Side-chain swaps in a minibinder for an archaeal acetyltransferase

The target is an amino-acid acetyltransferase from Archaea, possibly a single domain of the enzyme.

Target sequence: MDFDIRKATQADLKDIKTILSFYYLDTENVEKNLPEFIVAQTNNKIIGCACLDLGDVVELRSIAILPSYRNKGVGSKLVDIILKRAQDLTDIVYLRTTSPVFFEKKGFKSLQNSEKKIIWKDCAQCDKYDICRQTVMKMERTLK

Starting minibinder: GEEESIEELILRYLEKMSEKGIDIDKEDVEEAVELMLEDESEEEVKEQLKELIEYLPENFHGRSRVIILDD

Predicted complex (target, then binder):
């Protein structure tokens, strides 16, 4: 499948939110973080997105691909591009994911679940914290 | 018996997520499915939805941050 990855524009906002809402991913930060969003596009259709959240910690988030376009290299390419940008900006990048095996292959290491409450206020305030299956992971920049 | 329609699969997805306390906007699901149908057959989209229905309710319990289900 032929696809391209590009920086998001304001015109992509609705499509990004559709993909995120489909999976019940967080949509509250999309407008704020739009300059750091990238999208995967095929046939003038947005099929996936990814974001680098430049907050108190730098976090990969809002990464999703519509189901019909999985297993075609889209997610891997999105992650590779966003990680390249993260390496330019920070020593440590974090994420919270239900797909830890994928990110282990990208060089992320899992952290203890208790780290979620320390790193993120929304996890500290989450009424579903005890049943959450999101794995917290980090990648540290290789210094040579 | 008669095969589940796409609309019935969407409703089953919403029901399974609602059983876990997660209310997804039906219109957002319908829009995503319409996008998939532009590039895949109805049968292929149904199979993707069936897989998702089994996976997401068991793995979602609040707003998640990242989903990559194989790549």
């Amino acid at each position: 499948m032929d696809f391209d990855i590009r920086k998001a524009t304001q015109a992509d906002l609705k499509d990004i939110k559709t993909i995120l809402s489909f999976y019940y991913l967080d949509t509250e930060n999309v407008e704020k973080n739009l300059p750091e969003f990238i999208v995967a596009q095929t046939n003038n259709k947005i099929i996936g997105c990814a974001c680098l959240d430049l907050g108190d910690v730098v976090e990969l988030r809002s990464i999703a691909i519509l189901p019909s376009y999985r297993n075609k290299g889209v997610g891997s390419k999105l992650v590779d591009i966003i990680l390249k940008r993260a390496q330019d900006l920070t020593d440590i990048v974090y994420l919270r994911t239900t797909s830890p095996v994928f990110f282990e292959k990208k060089g992320f290491k899992s952290l203890q679940n208790s780290e979620k409450k320390i790193i993120w206020k929304d996890c500290a305030q989450c009424d579903k914290y005890d049943i959450c299956r999101q794995t917290v992971m980090k990648m540290e920049r290789t210094l040579k | 018996g008669e095969e589940e329609s796409i609309e019935e699969l969407i409703l089953r997805y919403l029901e399974k997520m609602s059983e876990k306390g997660i209310d997804i906007d039906k219109e957002d699901v319908e829009e995503a499915v319409e996008l998939m149908l532009e590039d895949e057959s109805e049968e292929e989209v149904k199979e993707q939805l069936k897989e998702l229905i089994e996976y997401l309710p068991e793995n979602f319990h609040g707003r998640s941050r990242v989903i990559i289900l194989d790549d």

All structures and binding effects here are model predictions, so experiments might show something different.

Problem: The binder's loop residue D71 lies against the target's F102 and hydrogen-bonds to the backbone of its G75 and S76. What does D71N do to the starting design?

Solution: The mutant is predicted to bind worse. Only a backbone hydrogen bond to the target's N71 survives. A carboxylate probably accepts hydrogen bonds from that stretch of backbone better than a neutral amide does.

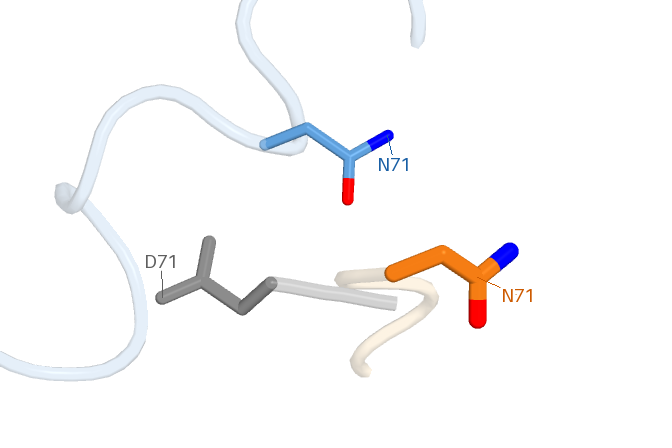
D71N by the target's N71, with the old binder laid onto the new pose, the old side chain gray, the new one orange and the target blue. Dashes in these pictures mark polar contacts in a single prediction; the text counts only contacts that most of the models share.

Problem: V66, in the same binder loop, nestles among the target's R61, I63, T97 and F103. Can it take a charge, as in V66D?

Solution: Predicted binding is about unchanged, so the starting design remains the current lead. Aspartate gives up the target's R61 and F103 but hydrogen-bonds to T97, which may offset the lost packing.

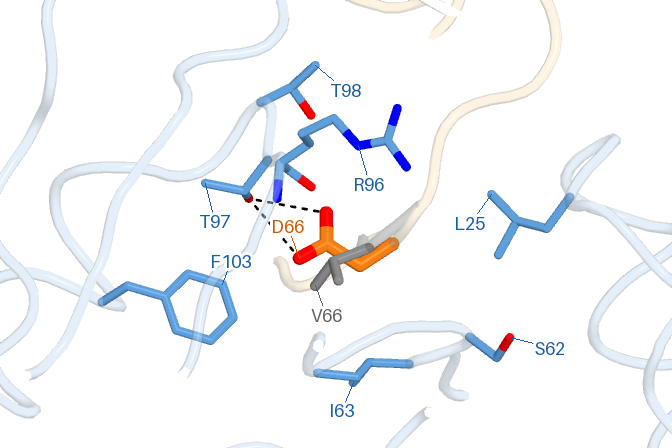
V66D among the target's I63, T97 and F103.

Problem: The binder's I67 touches the target's Y23 and L25 and pairs backbones with its I63. How does I67T compare?

Solution: It ranks about level and is not adopted. Threonine keeps the target's Y23 and the backbone pairing, trading L25 for A64. The backbone may matter more here than a fully nonpolar side chain.

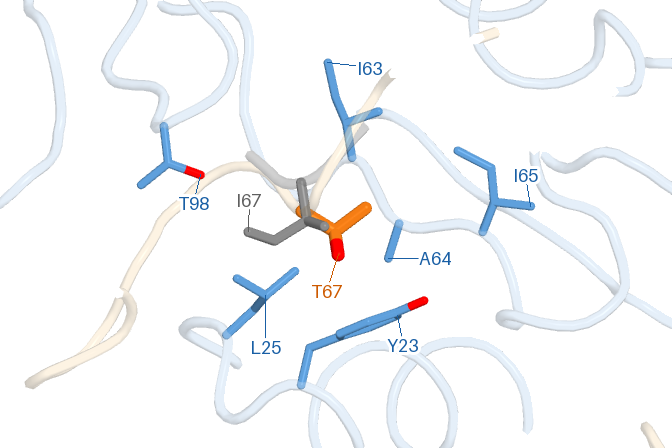
I67T near the target's Y23, L25, I63 and A64.

Problem: H61, on the binder's loop, rests against the target's I131 and C132. What follows from H61K?

Solution: The mutant scores far below the current lead, and its placement on the target is uncertain. Its contacts cannot be trusted, but a positive charge may be unwelcome near the target's K128 and R133.

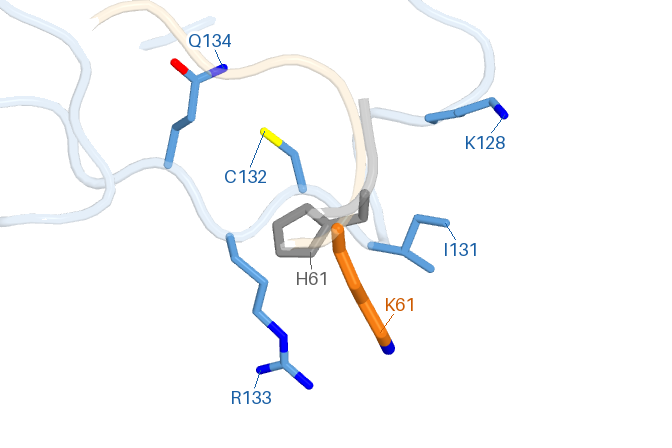
H61K near the target's K128, I131, C132 and R133.

Problem: The binder's L69 leans on the target's R70 and hydrogen-bonds to it through the backbone. Is L69K a good fit?

Solution: This swap is predicted to destabilize the complex. Lysine only grazes the target's R70 and S99, perhaps because it lacks leucine's compact nonpolar shape and shares the arginine's charge.

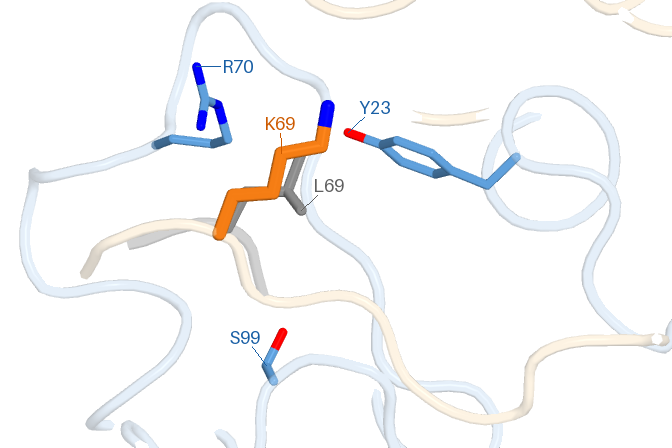
L69K with the target's Y23, R70 and S99.

Problem: Return to the binder's H61, beside the target's I131 and C132. What about H61R?

Solution: It ranks lower, though less drastically than lysine. Arginine still reaches the target's I131 but brings its charge close to R133. Repulsion could account for both results, without explaining the gap between them.

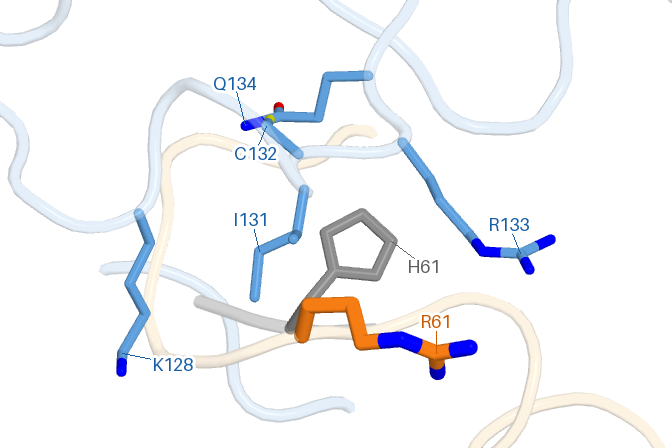
H61R near the target's I131, C132 and R133.

Problem: E40, in the loop after the binder's second helix, touches and hydrogen-bonds to the target's S68. How does E40P fare?

Solution: The mutant is predicted to bind worse. Proline still meets the target's S68, but the hydrogen bond is gone. Its small ring probably offers too little new contact in exchange.

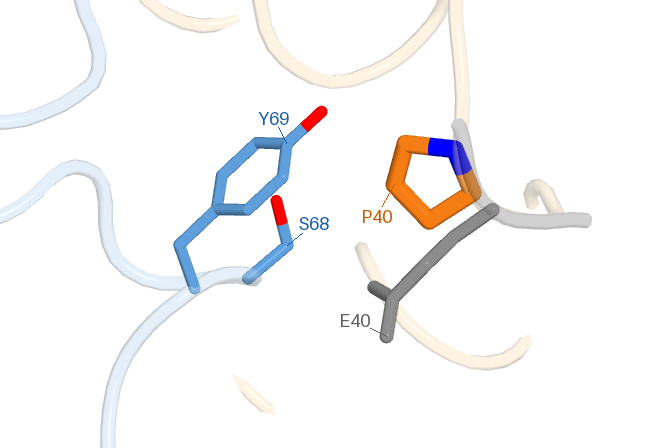
E40P beside the target's S68 and Y69.

Problem: In the binder's third helix, L56 sits against the target's Y23. What happens with L56D?

Solution: It ranks far lower, with no reliable docking arrangement. A short, charged side chain is presumably a poor partner for an aromatic ring, and aspartate also tends to weaken helices.

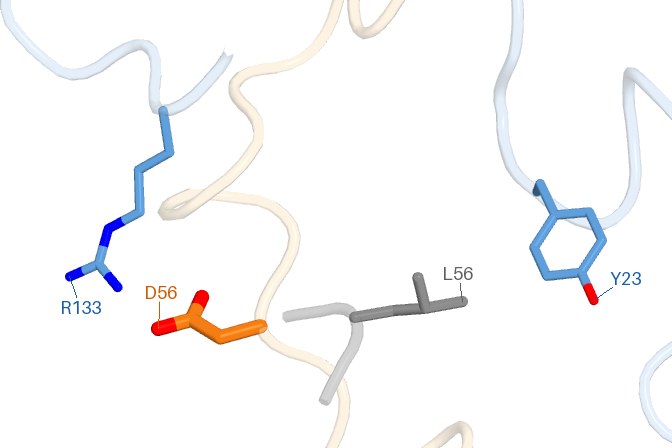
L56D laid onto the earlier design's pose, with the target's Y23 and R133.

Problem: The binder's V66 is still surrounded by the target's R61, I63, T97 and F103. What does the extra carbon of V66I do?

Solution: It is predicted to stabilize the complex, and this mutant becomes the current lead. Isoleucine keeps those partners, while the binder's neighboring R65 gains a backbone hydrogen bond to the target's I63. Slightly more bulk likely fills the pocket better.

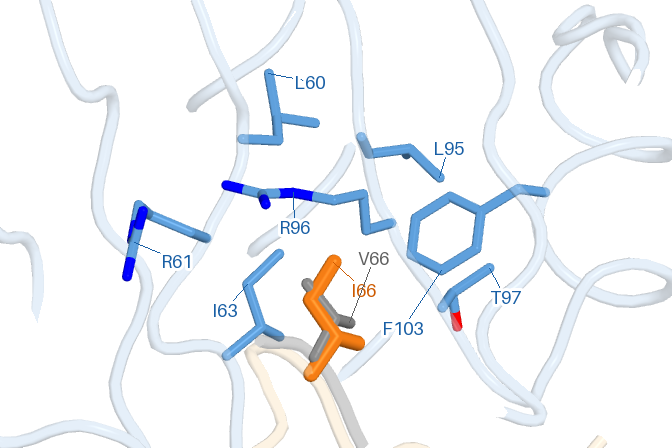
V66I among the target's R61, I63, L95, T97 and F103.

Problem: In the current lead, the binder's L69 still rests on the target's R70. How does L69F compare?

Solution: The mutant scores below the current lead. Phenylalanine also lies against the target's R70, so this contact does not explain the drop. Since lysine fares worse too, leucine's size and shape may simply suit the spot.

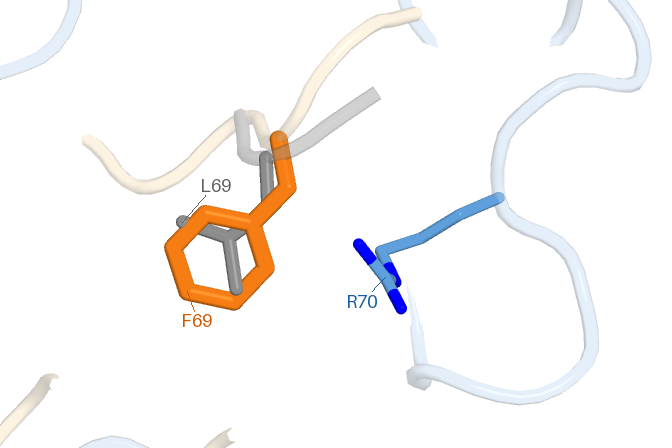
L69F beside the target's R70.

Problem: A32, in the binder's second helix, faces the target's F22 at close range. Is there room for A32M?

Solution: Predicted binding is worse. Methionine reaches the target's T18, I19, F22, L66 and P67, but the binder's L35 loses the target's L66, and the binder's M36 loses the target's S68. The longer side chain may wedge the helix away, so added contact need not mean better fit.

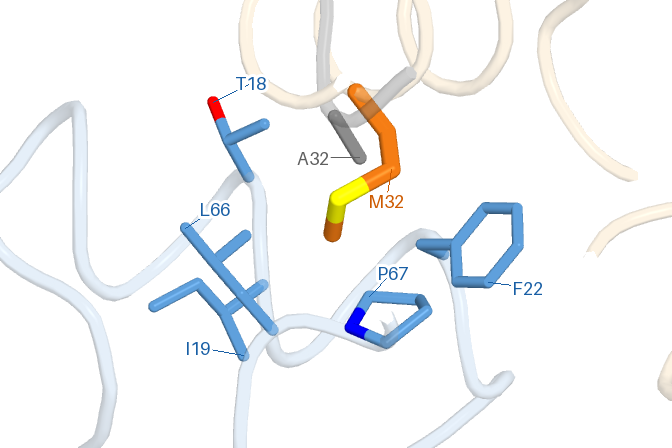
A32M among the target's T18, I19, F22, L66 and P67.

Problem: The binder's loop residue F60 now touches the target's L25 and T98. What comes of F60P?

Solution: It ranks higher and takes over as the current lead, retaining V66I. Proline lies against the target's I131 and R133 instead and forms a backbone hydrogen bond with R133. Its rigidity may hold the loop in a shape that suits this surface.

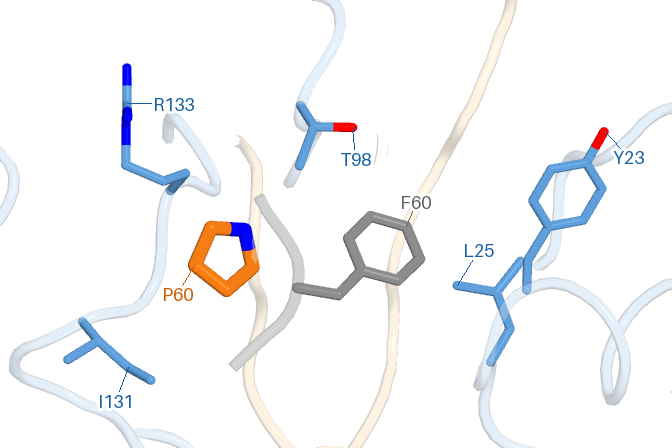
F60P with the target's L25, T98, I131 and R133.

Problem: I22, in the loop after the binder's first helix, contacts the target's Y24 and K128. What does trimming it with I22A do?

Solution: The mutant scores far below the current lead and cannot be placed on the target with confidence. Alanine is probably too short to cover the target's Y24, suggesting that this nonpolar contact is an anchor.

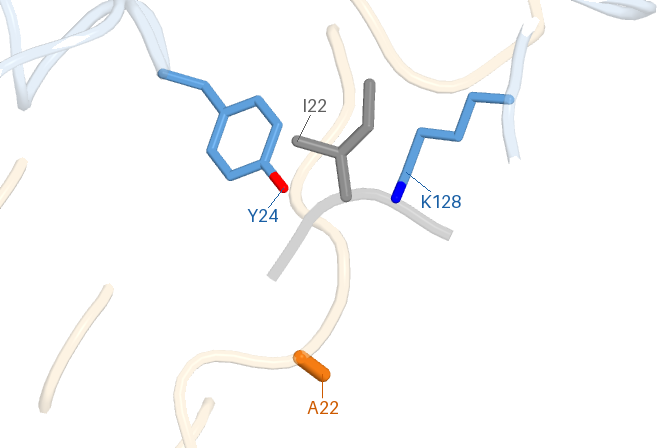
I22A laid onto the earlier design's pose, with the target's Y24 and K128.

Problem: The binder's E40 now simply rests against the target's S68. What is the effect of E40F?

Solution: This mutant is predicted to bind better, and the swap joins V66I and F60P in the current lead. Phenylalanine spreads across the target's S68, Y69 and K72. A broad ring likely covers surface that neither glutamate nor proline can.

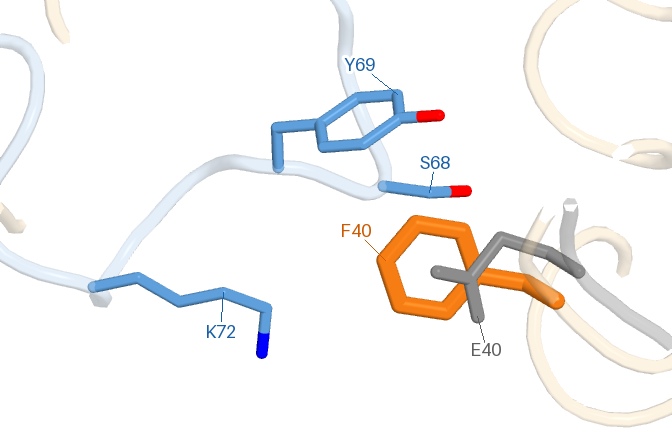
E40F against the target's S68, Y69 and K72.

Problem: S64, on the binder's loop, hydrogen-bonds to the target's Q134. How does S64L fare?

Solution: It ranks lower. Leucine touches the target's Q134 but has no hydroxyl to bond with it, and packing on a polar amide is probably a poor substitute.

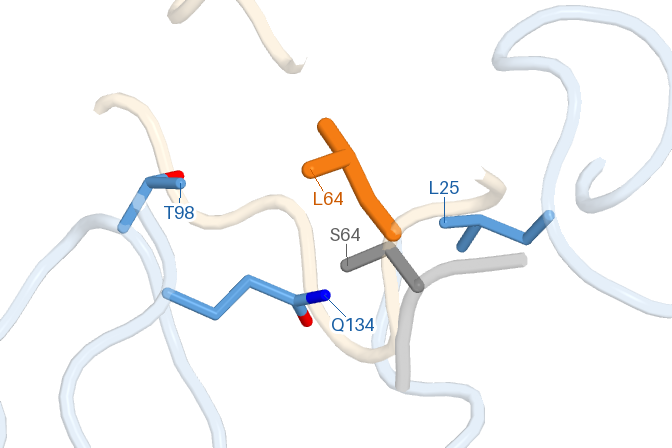
S64L near the target's L25, T98 and Q134.

Problem: In the binder's second helix, D28 touches and hydrogen-bonds to the target's S21. What happens with D28T?

Solution: Predicted binding is far worse. Threonine finds no lasting partner and the binder shifts, so its Y13 leaves the target's F22 and its I22 leaves the target's Y24. Other mutants lose the bond to the target's S21 at much less cost, so threonine's branched shape may also disturb the helix.

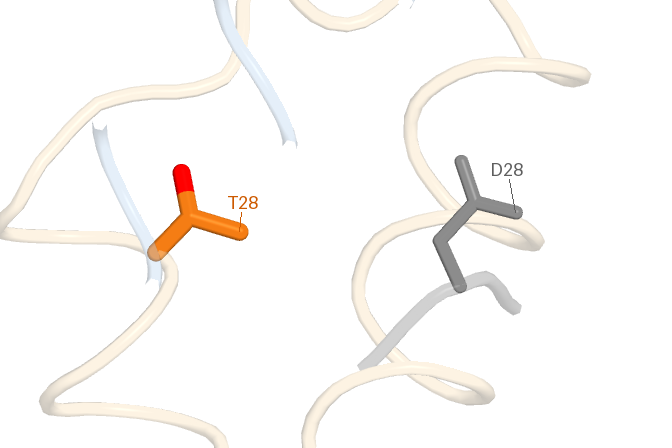
D28T, with the old binder laid onto the new pose and no target residue near enough to draw.

Problem: The binder's R65 forms a salt bridge with the target's D122 and pairs backbones with its S62, but lies close to its positively charged R61 and R96. What is the net effect of R65H?

Solution: The swap is predicted to destabilize the complex. Histidine hydrogen-bonds to the target's R61 and R96, but loses the salt bridge and the backbone pairing. Those apparently outweigh any relief from repulsion.

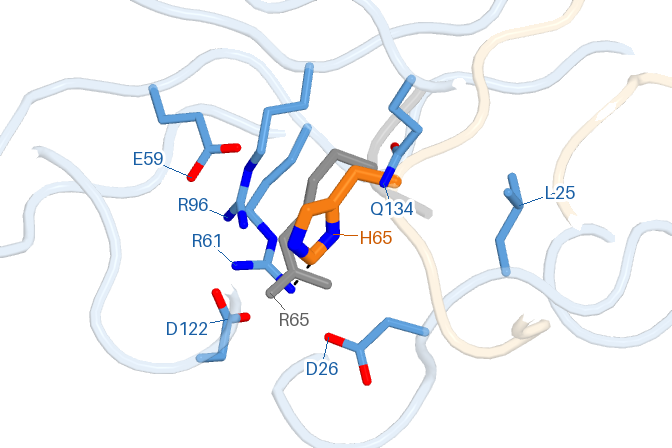
R65H among the target's R61, R96, D122 and Q134.

Problem: The binder's loop residue N59 only brushes the target's T98 and R133. Does N59E matter?

Solution: It does, ranking far lower than the current lead. Glutamate makes just glancing contact with the target's I131 and R133, which does not explain so large a drop. Asparagine may help shape the loop.

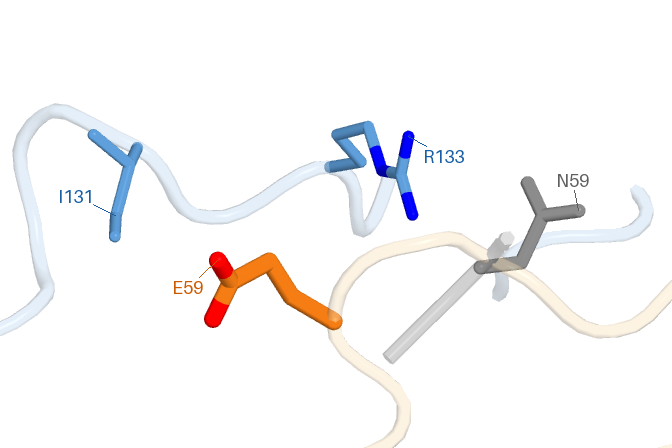
N59E near the target's I131 and R133, with the old binder laid onto the new pose.

Problem: D23, in the binder's first loop, is in faint contact with the target's Y24. What does D23F change?

Solution: The mutant is predicted to bind worse. Phenylalanine is no more engaged with the target's Y24, and the binder's H61 loses a hydrogen bond to the backbone of the target's Y23. The cause is unclear, though the new ring seems to gain nothing.

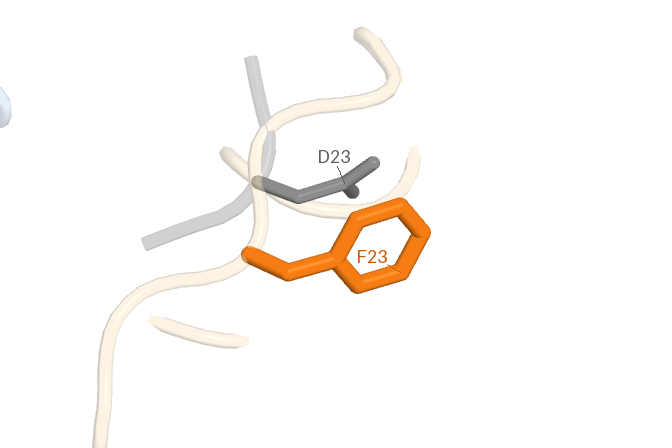
D23F, with no target residue close enough to be shown.

The best design overall carries E40F/F60P/V66I. It ranks far higher than the starting design, and its interface is predicted with confidence.

Final minibinder: GEEESIEELILRYLEKMSEKGIDIDKEDVEEAVELMLEDFSEEEVKEQLKELIEYLPENPHGRSRIIILDD

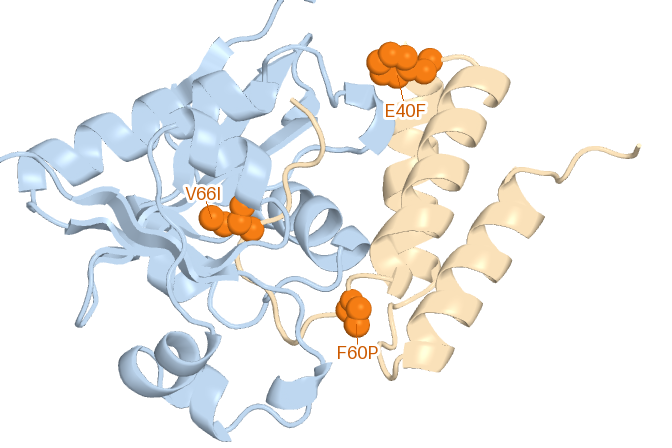
The final complex, with the target pale blue, the binder pale orange and the swapped side chains as orange spheres.

What does this target want from a binder? The predictions favor nonpolar cover for its aromatic F22, Y23 and Y24, supplied by a small residue at binder position 32, leucine at 56 and isoleucine at 22. They also favor a broad ring at binder position 40, over the target's S68, Y69 and K72.

The binder's last loop carries much of the remaining interface through backbone hydrogen bonds and fitted side chains. There the predictions prefer proline at 60, histidine at 61, serine at 64, arginine at 65 for the target's D122, isoleucine at 66, leucine at 69 and aspartate at 71. Threonine at 67 is tolerated.

They disfavor positive charge at binder positions 61 and 69, aspartate at 56, extra bulk at 32 and trimming at 22. The binder's D23, D28 and N59 are also best kept, even though their contacts look modest.